The target was a PDZ domain-containing protein from Rhabditida.

Target sequence: MFEDDKINDKMSAYGHMAGLPIECLSIAVELHKEQLVDDNGQQVLRVGFKIGGGIDQDPSRAHYPYPDSGIYITQIEPDSPAERAGLRQHDKILRVNGNDFTMVTHEKAVKYIKKYPVLHMLVARKDVSG

Starting nanobody (VHH), numbered sequentially along the chain: EVQLVESGGGLVQPGGSLRLSCAASGFTFSDHLMSWVRQAPGKGLEWVATIFTEPGVTDYVDSVKGRFTISRDNAKKSLYLQMNSLRAEDTAVYYCAKFAYTKPRGYKMYRGQGTLVTVSS

Predicted structure:
Amino acid sequence: MFEDDKINDKMSAYGHMAGLPIECLSIAVELHKEQLVDDNGQQVLRVGFKIGGGIDQDPSRAHYPYPDSGIYITQIEPDSPAERAGLRQHDKILRVNGNDFTMVTHEKAVKYIKKYPVLHMLVARKDVSG
Amino acid sequence: EVQLVESGGGLVQPGGSLRLSCAASGFTFSDHLMSWVRQAPGKGLEWVATIFTEPGVTDYVDSVKGRFTISRDNAKKSLYLQMNSLRAEDTAVYYCAKFAYTKPRGYKMYRGQGTLVTVSS
């Protein structure tokens, strides 16, 4: 067992700002998407989270004041792959399947999240204690 | 109960190598991704590397890419970190880590007591 580290330095509460190296405690997540059939009979892959941010988005129009233009999880659906994988609302996504998420557009982030049936994610979280 | 026991640390010169081991018990090892994290003197925890359940899938913090290799042996319930080309900034206590997520409480990090790696001339 270890005590929680407190983030109180000049960087954000996540211990990371866009454009800087990852030098913080990061949480690795493996998310196995859920195969479903939609109302039209088409197979779709459910992840169970929504994202906000991106270098092309106006941060003043965001519903939540994230500290940079990174990609953040804005919503976790109950009983979803995202919830079961341990993702939380307000996690900052740093990497997905080897792709950098710290300096990307919103649309590019969505593209990468949709691309794979299993997401290998690295996220930063403001409070790493349970 | 989840138990993680790290070993293999020691004193090594810059440019040297060490191999860390972690013995795991109390959970189905092969069903979980595993990570190494480290804590340098006077600093917070830093993520180092992760090996996922999907064979051959790993990820590393940029500062150790090409020098460190994470691996696992699911039959022996063991996690490893091969550290080559060690540098002074790699000096830290290294922890084997497992994250668990439970509703509604969130997540916990399980780690052992750590193993000290000192890289010094």

Structures and outcomes alike came from a prediction model's assessment of the interface, and nothing was measured in a laboratory.

## Step 1: Y101H and K108R

Both substitutions lay in the binder's CDR3, where Tyr101 rested against target Gly86 and Lys108 made no lasting contact. The variant ranked better than the starting design and became the baseline. His101 kept the Gly86 contact, Arg108 stayed free of the target, and binder Glu54 gained a backbone hydrogen bond to target Glu30. A smaller ring may have suited the Gly86 loop, but neither substitution could be credited alone.

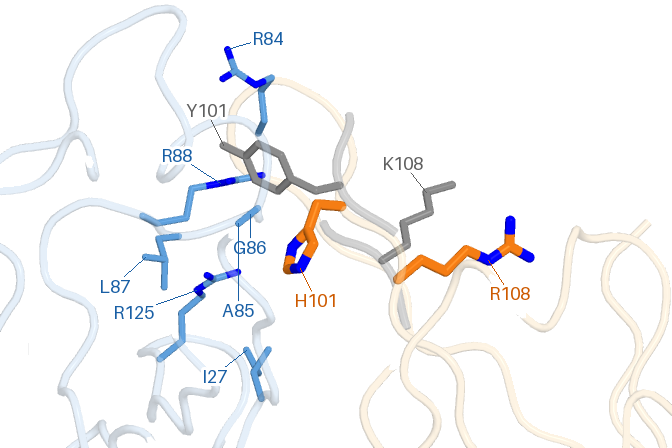
Y101H and K108R, with old side chains in gray, new ones in orange and target residues, including Ile27, Gly86 and Arg88, in blue. These views use one predicted model apiece and draw its polar contacts as dashes; the discussion ignores those that don't recur across predictions.

## Step 2: L33R and T50V

Leu33 in CDR1 lay across target strand residues Ala28, Val29 and Glu30, and Thr50 in CDR2 also touched Ala28. The modelled interface deteriorated sharply, and the baseline was kept. The variant could not be placed reliably on the target. A long, charged arginine may have fitted poorly against the strand, although the loss of the threonine hydroxyl could also have mattered.

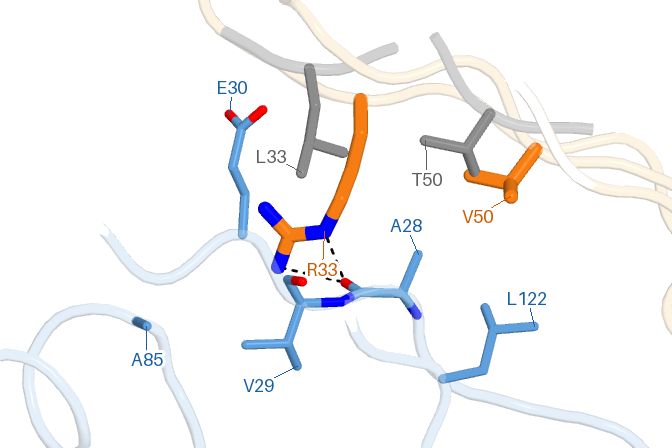
L33R and T50V, with target Ala28, Val29 and Glu30.

## Step 3: V57Y and H101R

Val57 in CDR2 contacted target His120, while His101 in CDR3 met target Gly86. This pair gave a far poorer predicted binder and was dropped. Tyr57 still reached His120, but Arg101 had no stable partner. Binder Glu54 lost its backbone hydrogen bond to target Glu30, and binder Tyr107 left target Val128. Either the added bulk at position 57 or the lost packing at 101 could have been responsible.

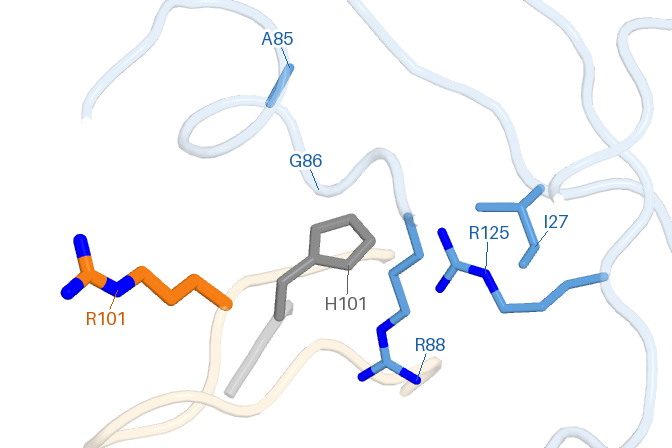
H101R, with target Gly86, Arg88 and Arg125.

## Step 4: P104R and Y107L

In CDR3, Pro104 grazed target Arg88 and Tyr107 leaned on target Val128. The ranking was essentially unchanged, so the baseline stood. Arg104 found no regular partner, while Leu107 settled against target Ile27, Ala85 and Gly86. Losses elsewhere may have offset this new packing: binder Glu46 left target Glu23, and binder Trp47 and Glu54 lost backbone hydrogen bonds to target Cys24 and Glu30, respectively.

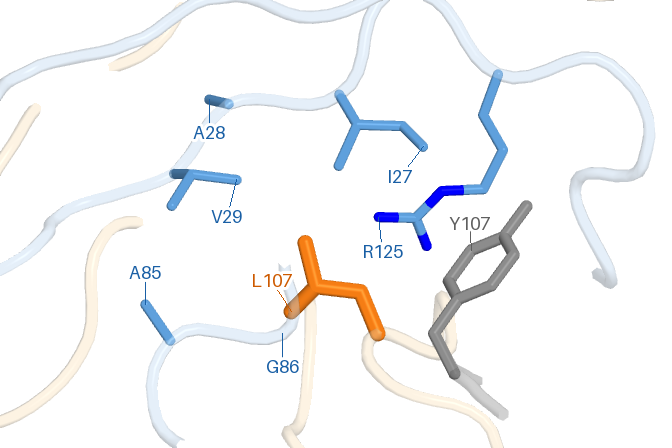
Y107L, with the old binder laid onto the new pose beside target Ile27, Ala85 and Gly86.

## Step 5: F52M and R105Q

Phe52 in CDR2 sat against target Ala28, Glu30 and His120, whereas Arg105 in CDR3 only brushed target Arg88. The variant ranked far worse and was discarded. No dependable binding arrangement emerged. Given the much closer involvement of Phe52, exchanging its flat ring for a flexible chain seemed the likelier cause.

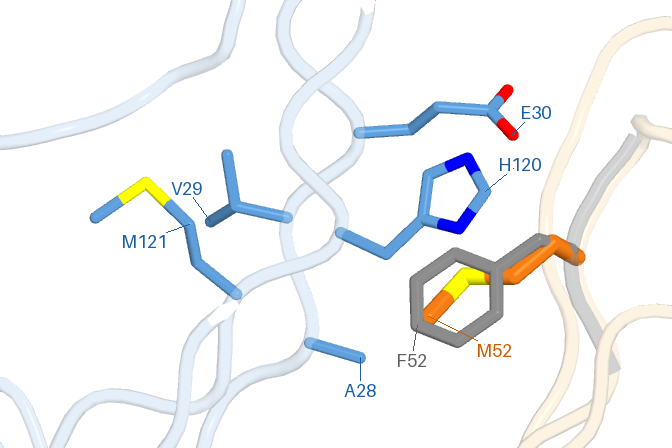
F52M, with target Ala28, Glu30 and His120.

## Step 6: F52K and D59Y

These CDR2 substitutions replaced Phe52, which touched target Ala28, Glu30 and His120, and Asp59, which formed a salt bridge with target Arg95. The result was expected to be a much weaker binder and was not retained. Its position on the target was too uncertain to assign contacts. Removing aromatic packing and a charge pair together plausibly cost more than a lysine near Glu30 could recover.

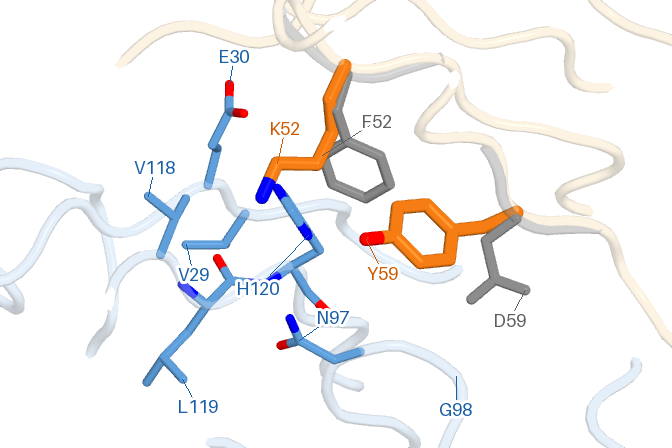
F52K and D59Y, laid onto the earlier design's pose, with target Glu30, Asn97 and His120.

## Step 7: L33A and H101W

Binder Leu33 covered the target strand from Ala28 to Glu30, and binder His101 lay against target Gly86. Substituting both produced a far poorer predicted binder, leaving the baseline in place. The model found no convincing pose. Alanine may have left a gap over the strand, or tryptophan may have been too large for the space beside Gly86.

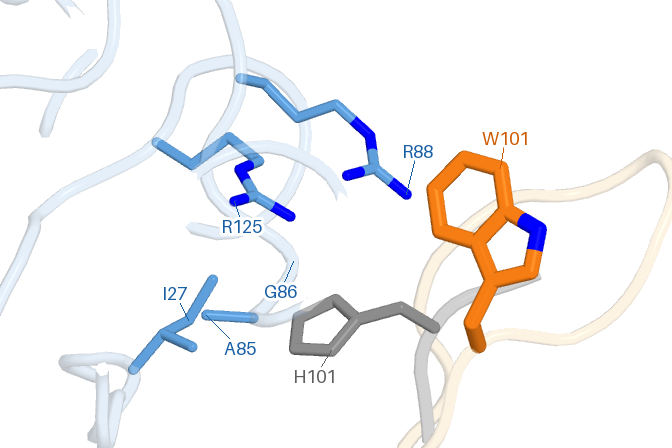
H101W, laid onto the earlier design's pose, with target Ile27, Gly86 and Arg88.

## Step 8: F52R and D59E

This step again changed binder Phe52, next to target Ala28, Glu30 and His120, and binder Asp59, paired with target Arg95. The modelled interface deteriorated severely, and neither substitution was kept. The binder's placement was again unresolved. Because glutamate preserved the negative charge at position 59, suspicion fell mainly on the lost ring at 52, though the longer acid was not tested alone.

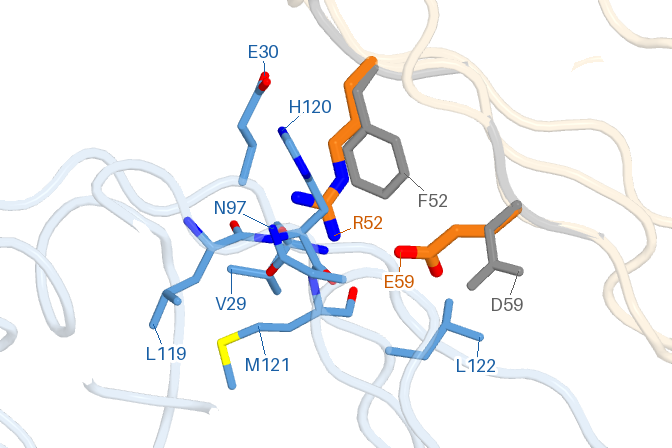
F52R and D59E, laid onto the earlier design's pose, with target Glu30, His120 and Leu122.

## Step 9: T102S and R105Q

Within CDR3, Thr102 had no persistent target contact and Arg105 lay just within reach of target Arg88. The modelled interface improved, and both substitutions entered the baseline. Neither new residue engaged the target steadily. Binder Tyr107 exchanged its contact with target Val128 for one with target Gly86, and the backbone hydrogen bond from binder Glu54 to target Glu30 disappeared.

Removing a positive charge near Arg88 may have eased repulsion, or the loop may have settled differently. The tolerance of R105Q here also pointed to F52M as the main liability in step 5.

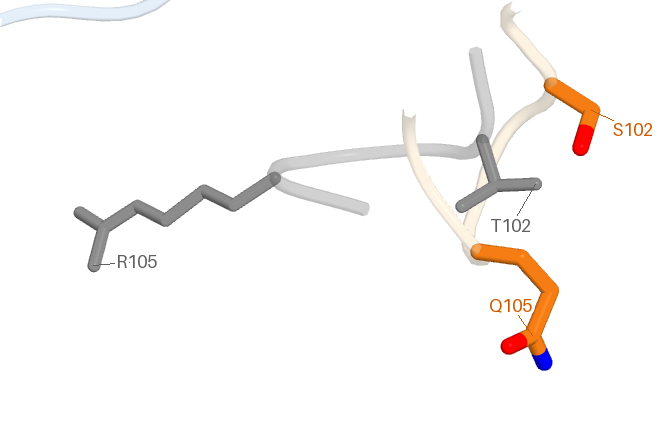
R105Q and T102S, with the old binder laid onto the new pose and no target residue close enough to be drawn.

## Step 10: R108E and Y110F

Neither Arg108 nor Tyr110, both in CDR3, touched the target consistently. The variant ranked worse and was set aside. Glu108 and Phe110 were equally uninvolved, so the contacts did not explain the result.

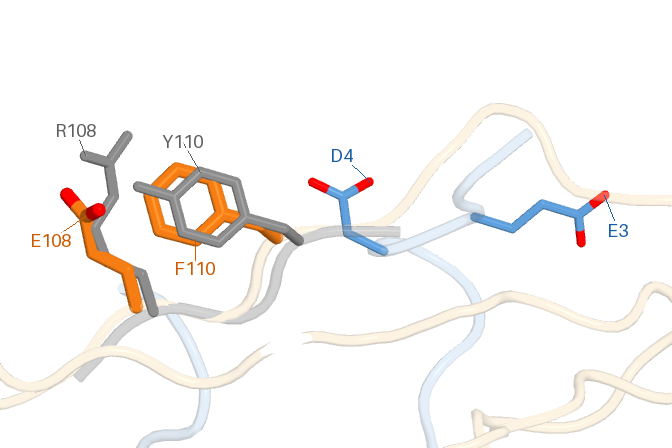
R108E and Y110F, with target Glu3 and Asp4.

## Step 11: F52Y and V57Y

In the baseline's CDR2, Phe52 contacted target Glu30 and His120, and Val57 also met His120. With tyrosine at both positions, the design was expected to be a much weaker binder and was rejected. Both tyrosines kept those contacts, and Tyr52 added a hydrogen bond to the backbone of target Met121. However, the pose shifted, and binder Thr53 and Tyr107 lost their packing against target Glu30 and Gly86, respectively.

The larger side chains may have crowded His120. V57Y had also been part of the large decline in step 3, but neither step isolated it.

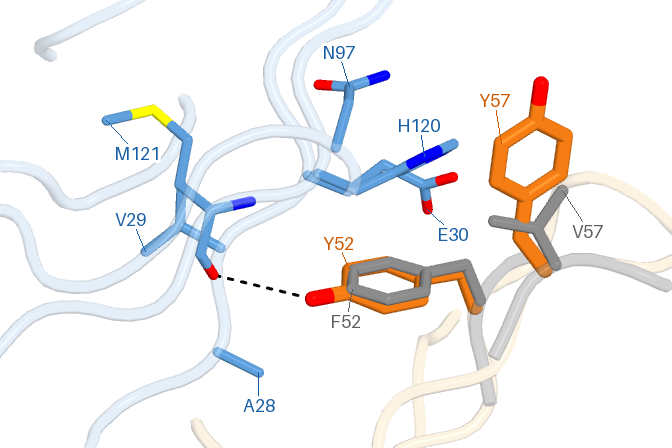
F52Y and V57Y, with target Glu30, His120 and Met121.

## Step 12: P104R and Y107F

By this point Pro104 in CDR3 had no regular target contact, and binder Tyr107 lay against target Ile27 and Gly86. The pair yielded a better predicted binder, which became the baseline. Phe107 kept only the Ile27 contact, Arg104 remained unengaged, and binder Lys103 gained a salt bridge with target Asp79.

Replacing proline may have freed the loop to form that bridge, while phenylalanine plausibly suited the nonpolar Ile27. P104R had produced no such bridge in step 4, so any benefit from it appeared to depend on its neighbours.

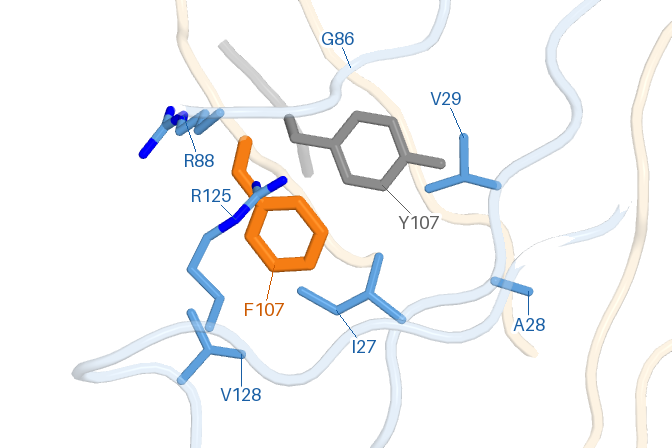
Y107F, with target Ile27, Gly86 and Val128.

## Step 13: T53N and H101N

Thr53 in CDR2 held target Glu30 through packing and through backbone and side-chain hydrogen bonds, and binder His101 touched target Gly86. The variant ranked far worse and was not carried forward. Asn53 retained only the backbone bond. Asn101 stayed on Gly86 and added a hydrogen bond to target Arg88, and binder Glu54 regained its backbone bond to Glu30. These additions may have been too little to replace threonine's close fit, although losing the ring at 101 could also have contributed.

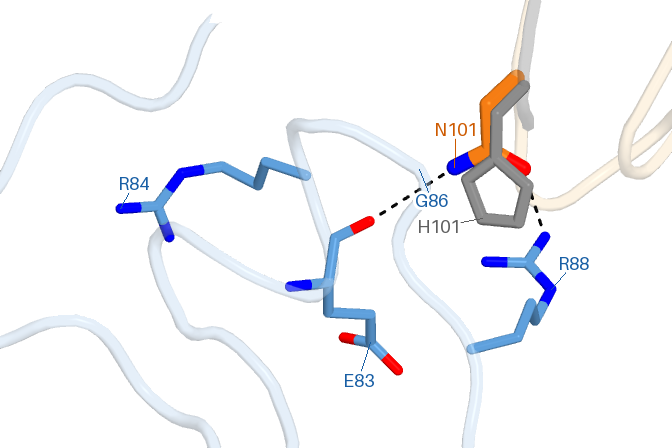
H101N, with target Glu83, Gly86 and Arg88.

## Step 14: F52W and H101Y

Binder Phe52, against target Glu30 and His120, was enlarged, and binder His101, against target Gly86, reverted to tyrosine. The design was expected to be a weaker binder, so the baseline held. Trp52 kept the existing contacts, reached target Leu122 and hydrogen-bonded to the backbone of target Val29, while Tyr101 stayed on Gly86. The contacts alone did not account for the decline, which could have reflected the larger ring at 52 or the partial reversal of step 1.

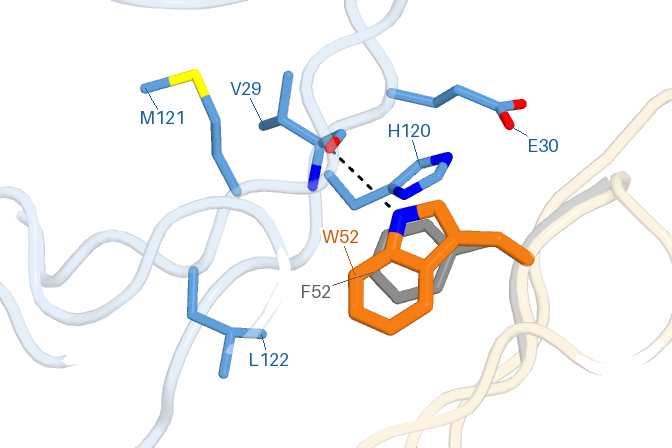
F52W, with target Val29, Glu30, His120 and Leu122.

## Step 15: F52Q and E54A

In CDR2, Phe52 rested on target Glu30 and His120. Its neighbour Glu54 touched target Val118 and hydrogen-bonded to His120, but sat near the like charge of Glu30. The modelled interface deteriorated greatly, and the pair was dropped. No trustworthy pose was obtained, as with every earlier variant lacking an aromatic residue at 52, which made F52Q the more probable cause.

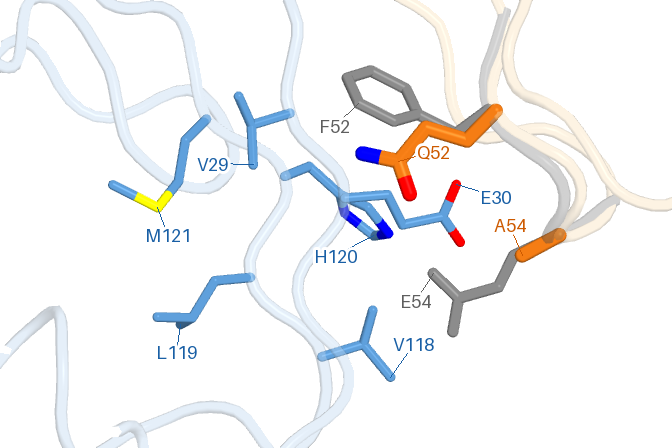
F52Q and E54A, laid onto the earlier design's pose, with target Glu30, Val118 and His120.

## Step 16: E54D and F107L

Binder Glu54 contacted target Val118 and His120 close to target Glu30, and binder Phe107 lay on target Ile27. The variant ranked about level with the baseline, which was retained. The shorter Asp54 made no sustained contact, while Leu107 preserved the packing on Ile27. Unless opposing effects cancelled, the Glu54 contacts were dispensable and position 107 did not require a ring.

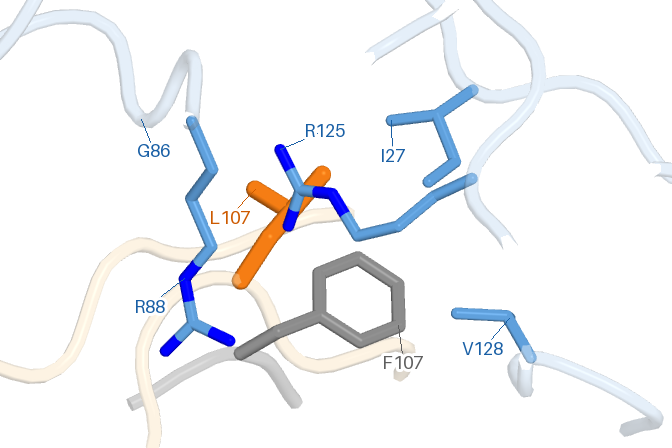
F107L, with target Ile27, Gly86 and Arg125.

## Final design

The best design was the baseline set in step 12, carrying Y101H, T102S, P104R, R105Q, Y107F and K108R, all in CDR3. It ranked far better than the starting nanobody, and its interface was predicted with confidence.

Final sequence: EVQLVESGGGLVQPGGSLRLSCAASGFTFSDHLMSWVRQAPGKGLEWVATIFTEPGVTDYVDSVKGRFTISRDNAKKSLYLQMNSLRAEDTAVYYCAKFAHSKRQGFRMYRGQGTLVTVSS

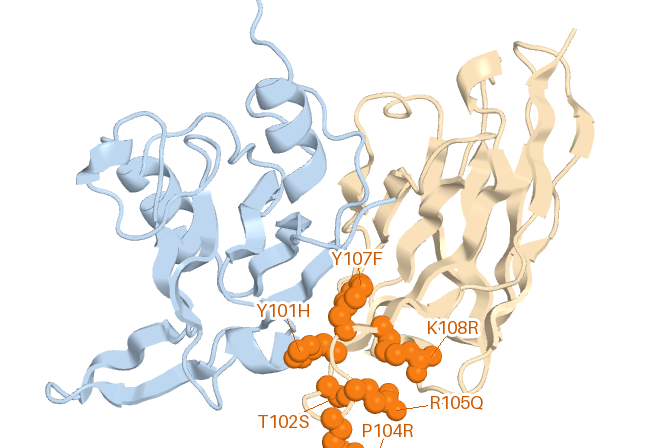
The whole final complex, with the target in pale blue, the binder in pale orange and side chains that differ from the start as orange spheres.

## What the predictions favored

The predictions favored keeping the binder residues that met the target's strands: hydrophobic Leu33 and small Thr50 around target Ala28, Phe52 against target Glu30 and His120, hydrogen-bonding Thr53 at Glu30, compact Val57 beside His120, and acidic Asp59 at target Arg95. Framework residues Leu45, Glu46, Trp47, Tyr60 and Asp62 also contributed contacts but were never varied.

In CDR3, the preferred designs had a modest histidine ring at 101 against target Gly86, a nonpolar phenylalanine or leucine at 107 joining binder Phe99 on target Ile27, neutral glutamine at 105, and Lys103 within reach of target Asp79.

The clearest thing to avoid was replacing binder Phe52, especially with a non-aromatic residue. Variants with arginine or alanine at 33, asparagine at 53, tyrosine at 57, or arginine, tryptophan or asparagine at 101 also ranked far worse, although paired substitutions left each individual effect an inference. Added hydrogen bonds did not ensure a better ranking, and all the predicted gains came from adjusting CDR3 while the CDR1 and CDR2 residues stayed intact.